The target was the bacterial 5-oxoprolinase subunit PxpA.

Target sequence: MTIDLNCDMGEETGVDDEALMPLFTSVNIACGGHAGNEASMRRTVALALRHGVAIGAHPGYPDRENFGRAVLPMEHGEVEQTVFEQVRALARIAPLRHVKPHGALYNVAARDPGVAEAIARGVRRAAGSVTLVGLAKSVMLHAWRSLGFPVASEAFADRRYESDGTLRSRVHADALIVDPAEAASHALMLIRGGADTLCIHGDTPGSASIAAAVRERLMRDGVRIAPLQRGDRW

Starting minibinder: MSEEQEQLIERILLALRFLGDDEELFGEIASSLTDRLTPEAREKLKEVYGVYRNENGELKAEDPEKLLEKFDQ

This is the structural model for those sequences.
Amino acid sequence: MTIDLNCDMGEETGVDDEALMPLFTSVNIACGGHAGNEASMRRTVALALRHGVAIGAHPGYPDRENFGRAVLPMEHGEVEQTVFEQVRALARIAPLRHVKPHGALYNVAARDPGVAEAIARGVRRAAGSVTLVGLAKSVMLHAWRSLGFPVASEAFADRRYESDGTLRSRVHADALIVDPAEAASHALMLIRGGADTLCIHGDTPGSASIAAAVRERLMRDGVRIAPLQRGDRW
Amino acid sequence: MSEEQEQLIERILLALRFLGDDEELFGEIASSLTDRLTPEAREKLKEVYGVYRNENGELKAEDPEKLLEKFDQ
């Protein structure tokens, strides 16, 4: 079994991207929507290249005030355009391998194939058919496959799930898994469930310890940790 | 040559392509990665791709068109 480990970075939130980068195999770089700018993108690209981490764009609703976590009333053409602009901004300065939407845009696309398709159109204009990262078992992955994109199914090692497969809302005190051993066991279950990539959020308390414990447990159990493959005809 | 060494060469070339206009960022990446190269890999970097250290220790490309051929694939 092979798994990618991903983390959102370049968001300028006080999280130590330098300490985290060597623990991951891919990174989702904020590209000017919810966070980030050319300078932060260049620094984060440099850091990823230094550590051999695959680079992806992290486009979101263009709403810095809410960090892209509020749904904006955008038509599909507006979603397509803002995704195009954000992905292109990073693609000009990085060897782009994938795209993972951020925040509310990700969550809306996971349940609304029209929004998922708008994201894909924006990505295709900016970077072609690179790998799209989306929520495991969601309609967004089906929509993207139907448009000819390679996809990676994502699960979250630092989040608790509800019985219906959705993430436990962050309003609950136990929404985050912060114990490193628990997160490592959770990661194995998620991989066996078919995830292609696991996310650990940099702002999760103890995120570096969690990532290290996940890596150690996966290697001990014979799971190969490697960056997302280039988009293939799968 | 090992797969690790080939990947280090590729990362140096990508850094030069995308960040070569920013001497500080590129210099940091290049220093870190070239220190990990074997003599064989360093020779390949110079002979095949024309990437060398100038008298100031900076990595430069003597034939940028060779690098563009790599990235057009």
């Amino acid at each position: 079994m092979t798994i990618d480990l991903n983390c959102d970075m370049g968001e300028e939130t006080g999280v130590d991207d330098e300490a985290l980068m060597p623990l991951f195999t891919s990174v989702n770089i904020a590209c000017g929507g919810h966070a980030g700018n050319e300078a932060s993108m260049r620094r984060t690209v440099a850091l990823a290249l230094r550590h051999g981490v695959a680079i992806g764009a992290h486009p979101g609703y263009p709403d810095r005030e809410n960090f892209g976590r509020a749904v904006l009333p955008m038509e599909h053409g507006e979603v397509e355009q803002t995704v195009f602009e954000q992905v292109r901004a990073l693609a000009r300065i990085a060897p782009l391998r994938h795209v993972k939407p951020h925040g509310a845009l990700y969550n809306v696309a996971a349940r609304d194939p029209g929004v998922a398709e708008a994201i894909a159109r924006g990505v295709r204009r900016a970077a072609g058919s690179v790998t799209l990262v989306g929520l495991a078992k969601s309609v967004m992955l089906h929509a993207w496959r139907s448009l000819g994109f390679p996809v990676a199914s994502e699960a979250f090692a630092d989040r608790r799930y509800e019985s219906d497969g959705t993430l436990r809302s962050r309003v609950h005190a136990d929404a985050l898994i912060v114990d490193p051993a628990e997160a490592a066991s959770h990661a194995l279950m998620l991989i066996r469930g078919g995830a292609d990539t696991l996310c650990i959020h940099g702002d999760t308390p103890g995120s570096a310890s969690i990532a290290a414990a996940v890596r150690e447990r996966l290697m001990r159990d014979g799971v190969r940790i490697a960056p997302l493959q280039r988009g293939d005809r799968w | 040559m090992s797969e690790e060494q080939e990947q280090l060469i590729e990362r140096i070339l990508l850094a030069l392509r995308f960040l070569g206009d920013d001497e500080e960022l590129f210099g940091e990446i290049a220093s870190s990665l070239t220190d990990r190269l074997t003599p064989e890999a360093r020779e390949k970097l110079k002979e095949v791709y024309g990437v060398y250290r100038n008298e100031n220790g900076e990595l430069k490309a003597e034939d940028p068109e060779k690098l563009l051929e790599k990235f057009d694939q």

Nothing was measured in the laboratory: all structures and effects on binding are computed predictions.

Trial 1 made I29Y in the binder's second helix, which probably left it binding far less tightly than the starting design. Ile29 had rested against the target's Ala46, and the tyrosine reached Leu47 and Arg50 as well. Elsewhere, binder Leu13 and Phe71 met target Trp234, while binder Asp22 lost its salt bridge to target Arg42. The bulky ring may have shifted the binder's seating, though the contacts did not clearly explain so large a drop.

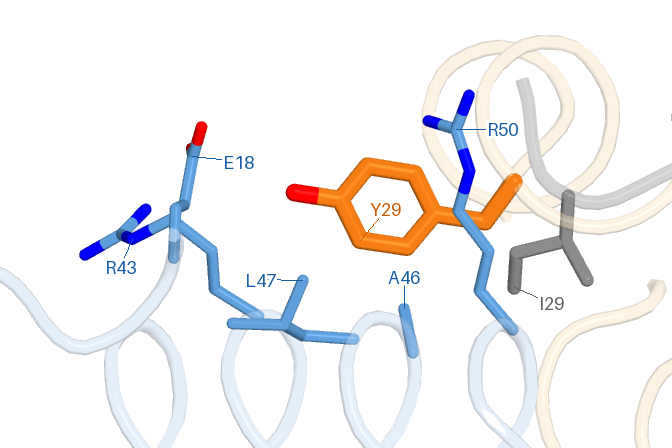
I29Y near target Arg43, Ala46, Leu47 and Arg50, with the old side chain gray, the new one orange and target residues blue. Here and below, any dashes link polar atoms that lie close in one sampled model; a bond that most other predictions lack is treated as absent in the text.

Trial 2 tested R11Y/D22W, and this form was predicted to perform far worse against the target than the starting design. In the binder's first helix, Arg11 had hydrogen-bonded to the backbone of target Leu49 and Arg50 and lain against Gly52. Binder Asp22, in the following loop, had paired with target Arg42. With aromatics replacing both charges, the binder could not be placed reliably, and neither mutation could be blamed alone.

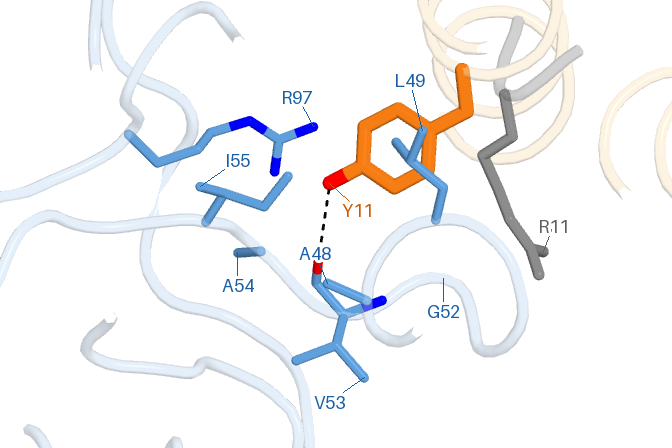
R11Y with target Leu49, Gly52, Val53 and Arg97.

In trial 3, the F18Q variant was expected to show weaker binding than the starting design. Phe18, in the binder's first helix, had covered the target stretch from Arg92 to Pro95. Glutamine kept only Ile93 from that stretch, adding hydrogen bonds to its backbone and to target Arg42, and neighboring contacts rearranged. The polar bonds apparently did not make up for a broad, flat ring.

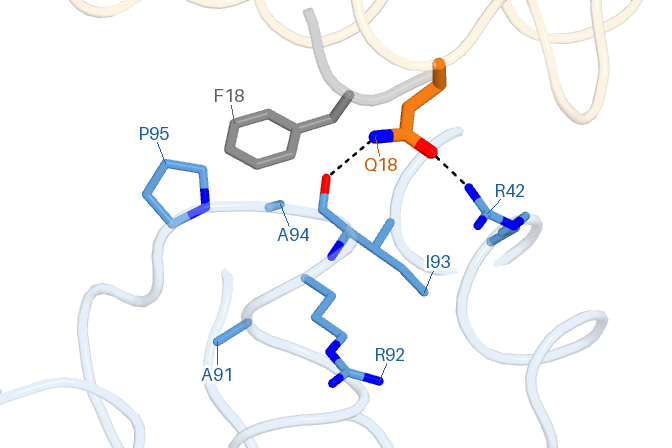
F18Q with target Arg42 and the stretch from Ala91 to Pro95.

Trial 4, I29V, went down as a probable improvement in binding, and the variant became the working design. Valine kept the contact with target Ala46 and added Arg50. Tyrosine had reached Arg50 too, so the benefit more plausibly came from a compact side chain fitting close to the target helix. The salt bridge from binder Asp22 disappeared here as well, suggesting that it was dispensable.

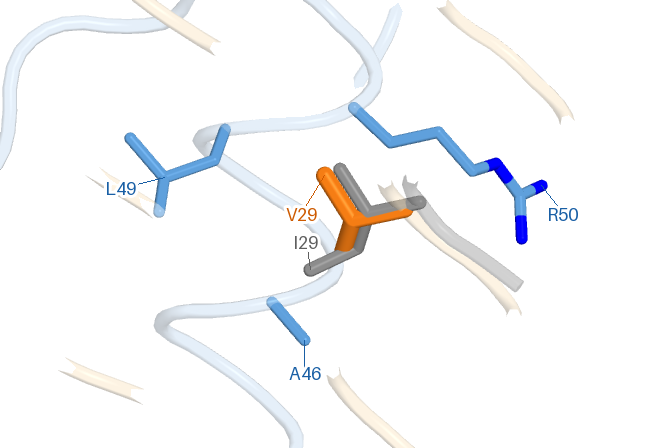
I29V with target Ala46, Leu49 and Arg50.

Trial 5 combined L14Y/F18W, which probably left the binder holding the target less tightly than the working design did. Binder Tyr14 retained leucine's contact with target Pro95 and added Trp234, while binder Trp18 covered the same stretch as phenylalanine. No lost contact accounted for the result. Enlarging two side chains a helical turn apart may have crowded the patch, but their effects were not separated.

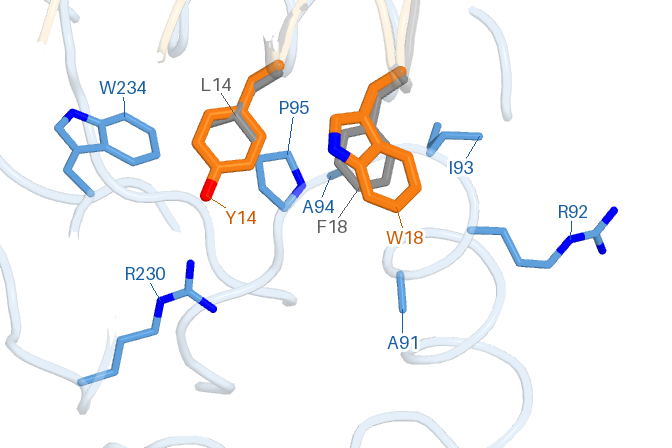
L14Y/F18W with target Arg92, Ile93, Pro95 and Trp234.

In trial 6, the L25Q form was computed to perform on a par with the working design, and it was not kept. From the binder's second helix, glutamine lay against target Arg42, Arg43 and Ala46 just as leucine had. A site flanked by arginines could plausibly accept either a polar or a nonpolar side chain of about this size.

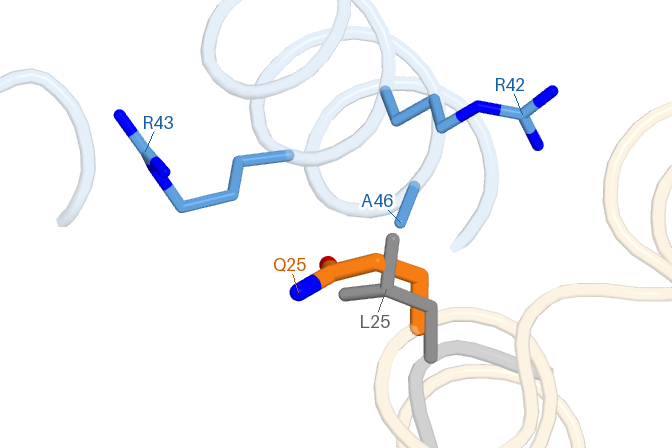
L25Q with target Arg42, Arg43 and Ala46.

The E10P/L19Y variant of trial 7 was expected to show far weaker binding than the working design. Binder Glu10 had only grazed target Arg233, whereas binder Leu19 had sat against target Val45 and Ala46. The variant had no dependable placement on the target. Proline could have disrupted the first helix, and tyrosine could have been too large for leucine's place; either might have sufficed.

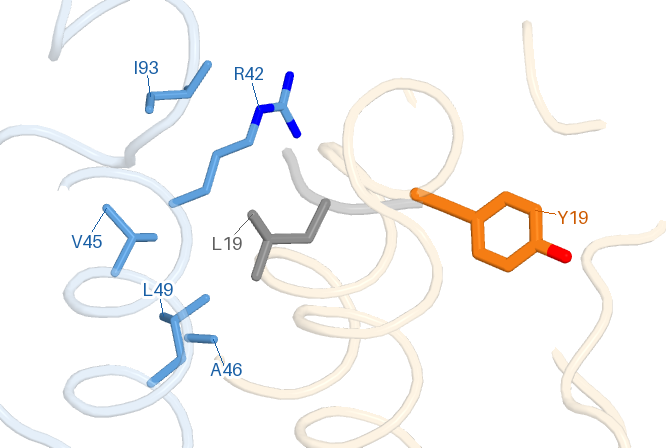
L19Y, with the variant laid onto the earlier design's pose, near target Arg42, Val45, Ala46 and Leu49.

For trial 8, L67A, the verdict was a probably better binder, and the mutation joined I29V in the working design. Position 67 lay in the binder's fourth helix, and neither leucine nor alanine there touched the target consistently. The contacts therefore offered no explanation, although a change in how the binder's own helices settled was possible.

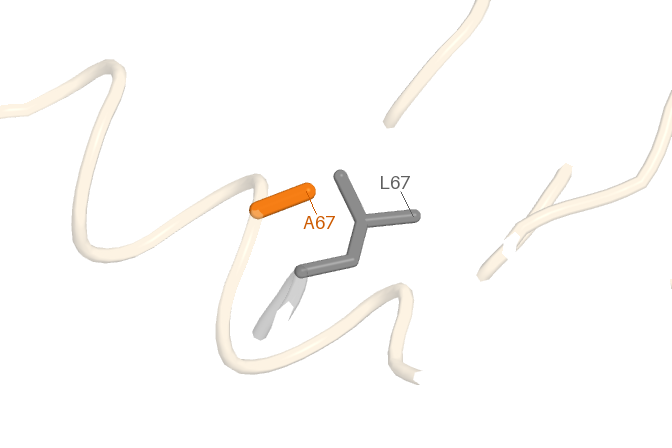
L67A in the binder, with no target residue close enough to be drawn.

Trial 9 introduced D21Y/V29K, which probably made binding far looser than in the working design. Asp21, in the binder's loop, had formed a salt bridge with target Arg42, and binder Val29 had fitted against target Ala46 and Arg50. No trustworthy bound arrangement emerged for the variant. Removing an acid beside one arginine and adding a positive charge beside another were both plausible liabilities.

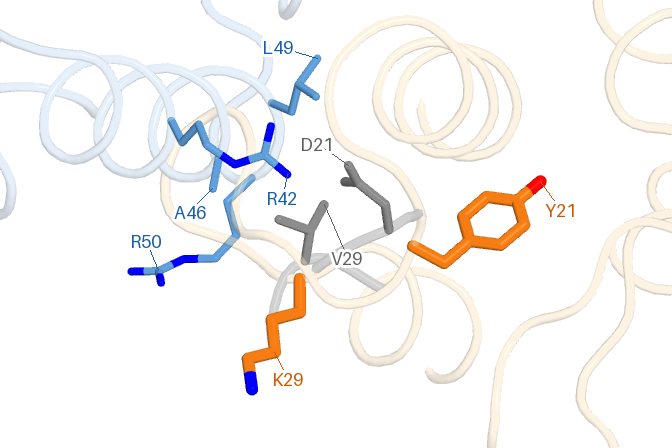
D21Y/V29K, with the variant laid onto the earlier design's pose, near target Arg42, Ala46, Leu49 and Arg50.

In trial 10, the F18Y form performed about as well as the working design in the predictions, and phenylalanine stayed. Tyrosine lost the contact with target Arg92 but still covered Ile93, Ala94 and Pro95. This suggested that a six-membered ring across those residues mattered more than reaching Arg92, and that the extra hydroxyl was tolerated.

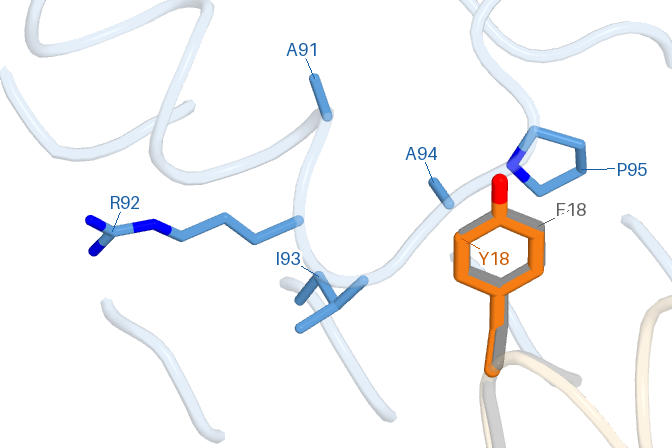
F18Y with the target stretch from Ala91 to Pro95.

The S32E/D72M variant of trial 11 was expected to show stronger binding than the working design, and both mutations were carried forward. Ser32, in the binder's second helix, had scarcely reached target Arg50; the longer glutamate lay along it and formed a salt bridge. Asp72, in the binder's fourth helix, had made no lasting target contact, whereas methionine settled against target Trp234, as did binder Phe18 and Leu68. An acid beside arginine and a nonpolar chain beside tryptophan both made chemical sense, but neither was tested alone.

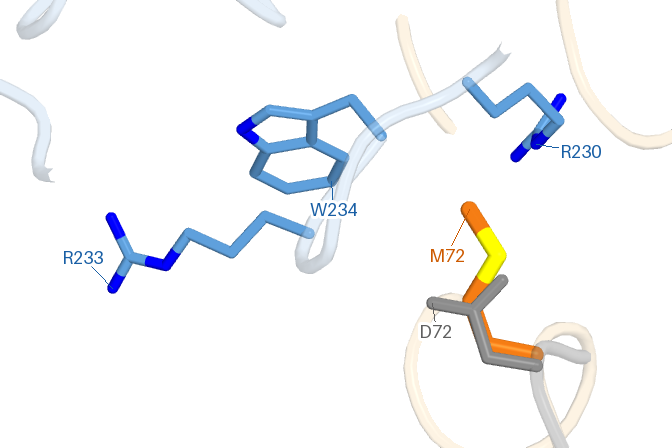
D72M with target Arg230, Arg233 and Trp234.

Trial 12 made R11Y by itself and was marked as a probable loss of affinity relative to the working design. Tyrosine touched target Leu49, Gly52 and Val53 but gave up arginine's hydrogen bonds to the backbone of Leu49 and Arg50. Binder Phe18 also lost target Arg92, and gains elsewhere, including a salt bridge from binder Glu10 to target Arg97, did not compensate. Arginine likely suited this spot because it could donate hydrogen bonds to the exposed carbonyls at the end of a target helix.

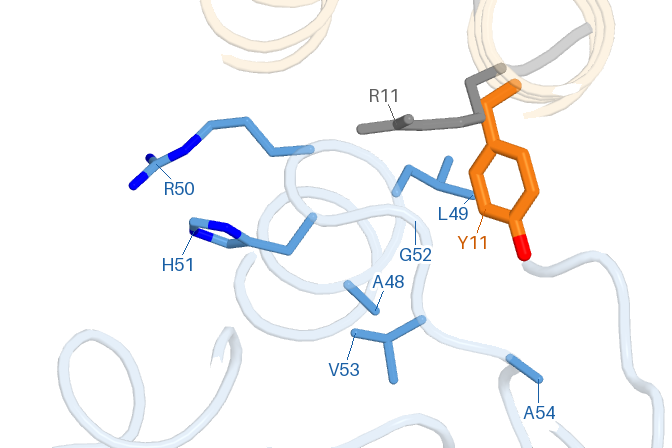
R11Y with target Leu49, Arg50, Gly52 and Val53.

Trial 13 isolated D21Y, which probably left the binder gripping the target far less tightly than the working design did. The salt bridge to target Arg42 gave way to a hydrogen bond from the binder's backbone, while the tyrosine leaned on target Arg42 and Ile93 and hydrogen-bonded to the backbone of Arg92. Binder Phe26 came onto the target, and binder Phe18 and Leu19 lost target Arg92 and Ala46, respectively. The charge pair appeared to hold the binder in a position that the new contacts could not match.

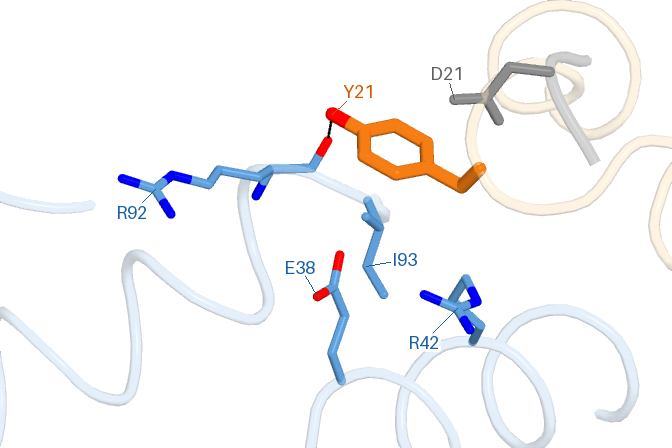
D21Y, with the old binder laid onto the new pose, near target Glu38, Arg42, Arg92 and Ile93.

In trial 14, the F18M/L33I form was modelled as performing far worse against the target than the working design. Binder Met18 contacted target Arg42, Val45 and Ile93, with a backbone hydrogen bond to Arg42, but left Arg92, Ala94, Pro95 and Trp234. Binder position 33, in the second helix, only skimmed the target with either side chain. The salt bridge from binder Glu32 also disappeared. Loss of the ring seemed the likelier cause, though L33I could have contributed.

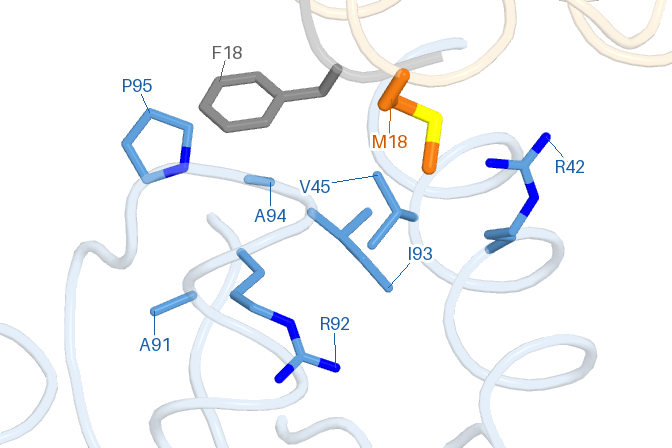
F18M with target Arg42, Val45, Ile93 and Pro95.

The F18L variant of trial 15 was expected to bind far more weakly than the working design. Leucine reached target Ile93 and Ala94 but no longer Arg92, Pro95 or Trp234. Binder Leu68 also parted from Trp234, and binder Glu32 no longer lay along target Arg50. This single mutation indicated that hydrophobicity alone was insufficient at position 18, where the ring's reach and flat shape probably mattered.

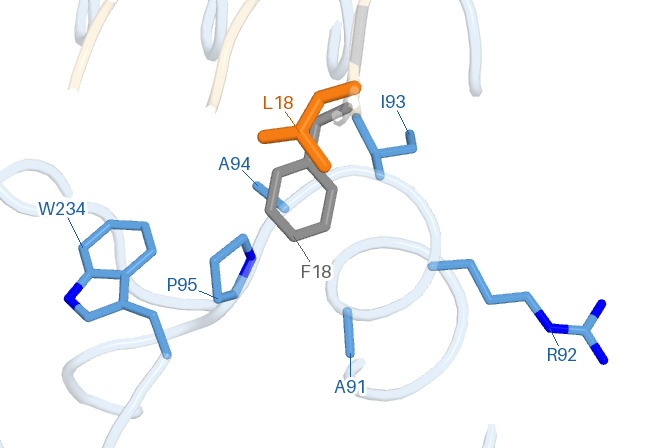
F18L with target Ile93, Ala94, Pro95 and Trp234.

Trial 16, E10Q/F18V, came out as probably a far worse binder than the working design. Binder Glu10 had by then formed a salt bridge with target Arg230, whereas glutamine made no stable contact. Binder Val18 touched target Ile93 and made a backbone hydrogen bond to Arg42, and binder Leu14, Leu68 and Met72 all lost target Trp234. The result fitted the other non-aromatic replacements at position 18, although the missing charge may have added to it.

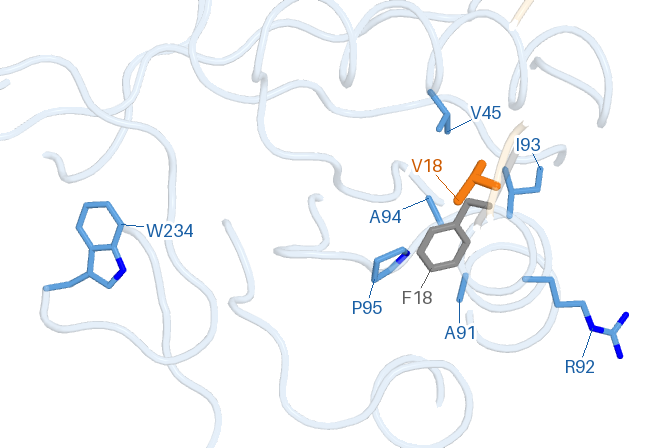
F18V with target Val45, Ile93, Pro95 and Trp234.

The best design overall carried I29V/S32E/L67A/D72M. It was predicted to bind far better than the starting design, and its interface was modelled with confidence.

Final sequence: MSEEQEQLIERILLALRFLGDDEELFGEVASELTDRLTPEAREKLKEVYGVYRNENGELKAEDPEKALEKFMQ

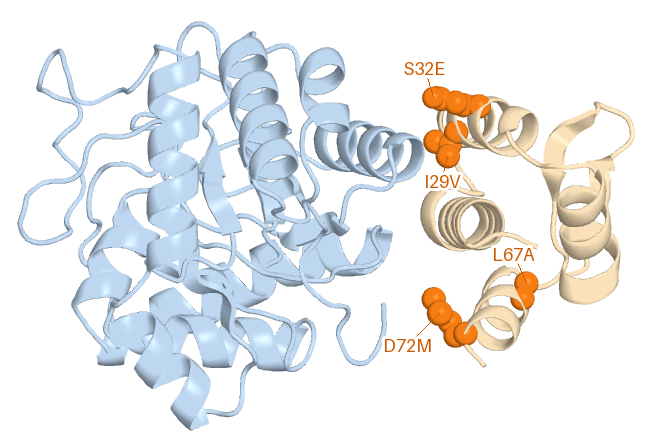
The whole final complex, with the target pale blue, the binder pale orange and the side chains that differ from the start as orange spheres.

On the binder's first helix, the predictions favored phenylalanine or tyrosine at position 18, spread across target Ile93 to Pro95, and arginine at position 11, bonded to the backbone of target Leu49 and Arg50. They favored acids facing the target's arginines, most clearly binder Asp21 opposite Arg42. Binder Glu32 opposite target Arg50 was supported only jointly with Met72, which joined binder Leu14, Phe18 and Leu68 in a nonpolar cluster around target Trp234. Position 29 did best with a compact valine against target Ala46, position 25 accepted leucine or glutamine, and alanine was preferred at position 67, away from the interface.

The predictions disfavored non-aromatic residues at position 18 and tyrosine at positions 11, 21 or 29. Paired mutations gave less certain warnings against proline in the first helix, lysine at position 29, tryptophan at 18 or 22, and tyrosine in place of Leu14 or Leu19. Larger side chains often added contacts while lowering predicted binding, so matching the target's shape and charge appeared to count for more than touching more of it.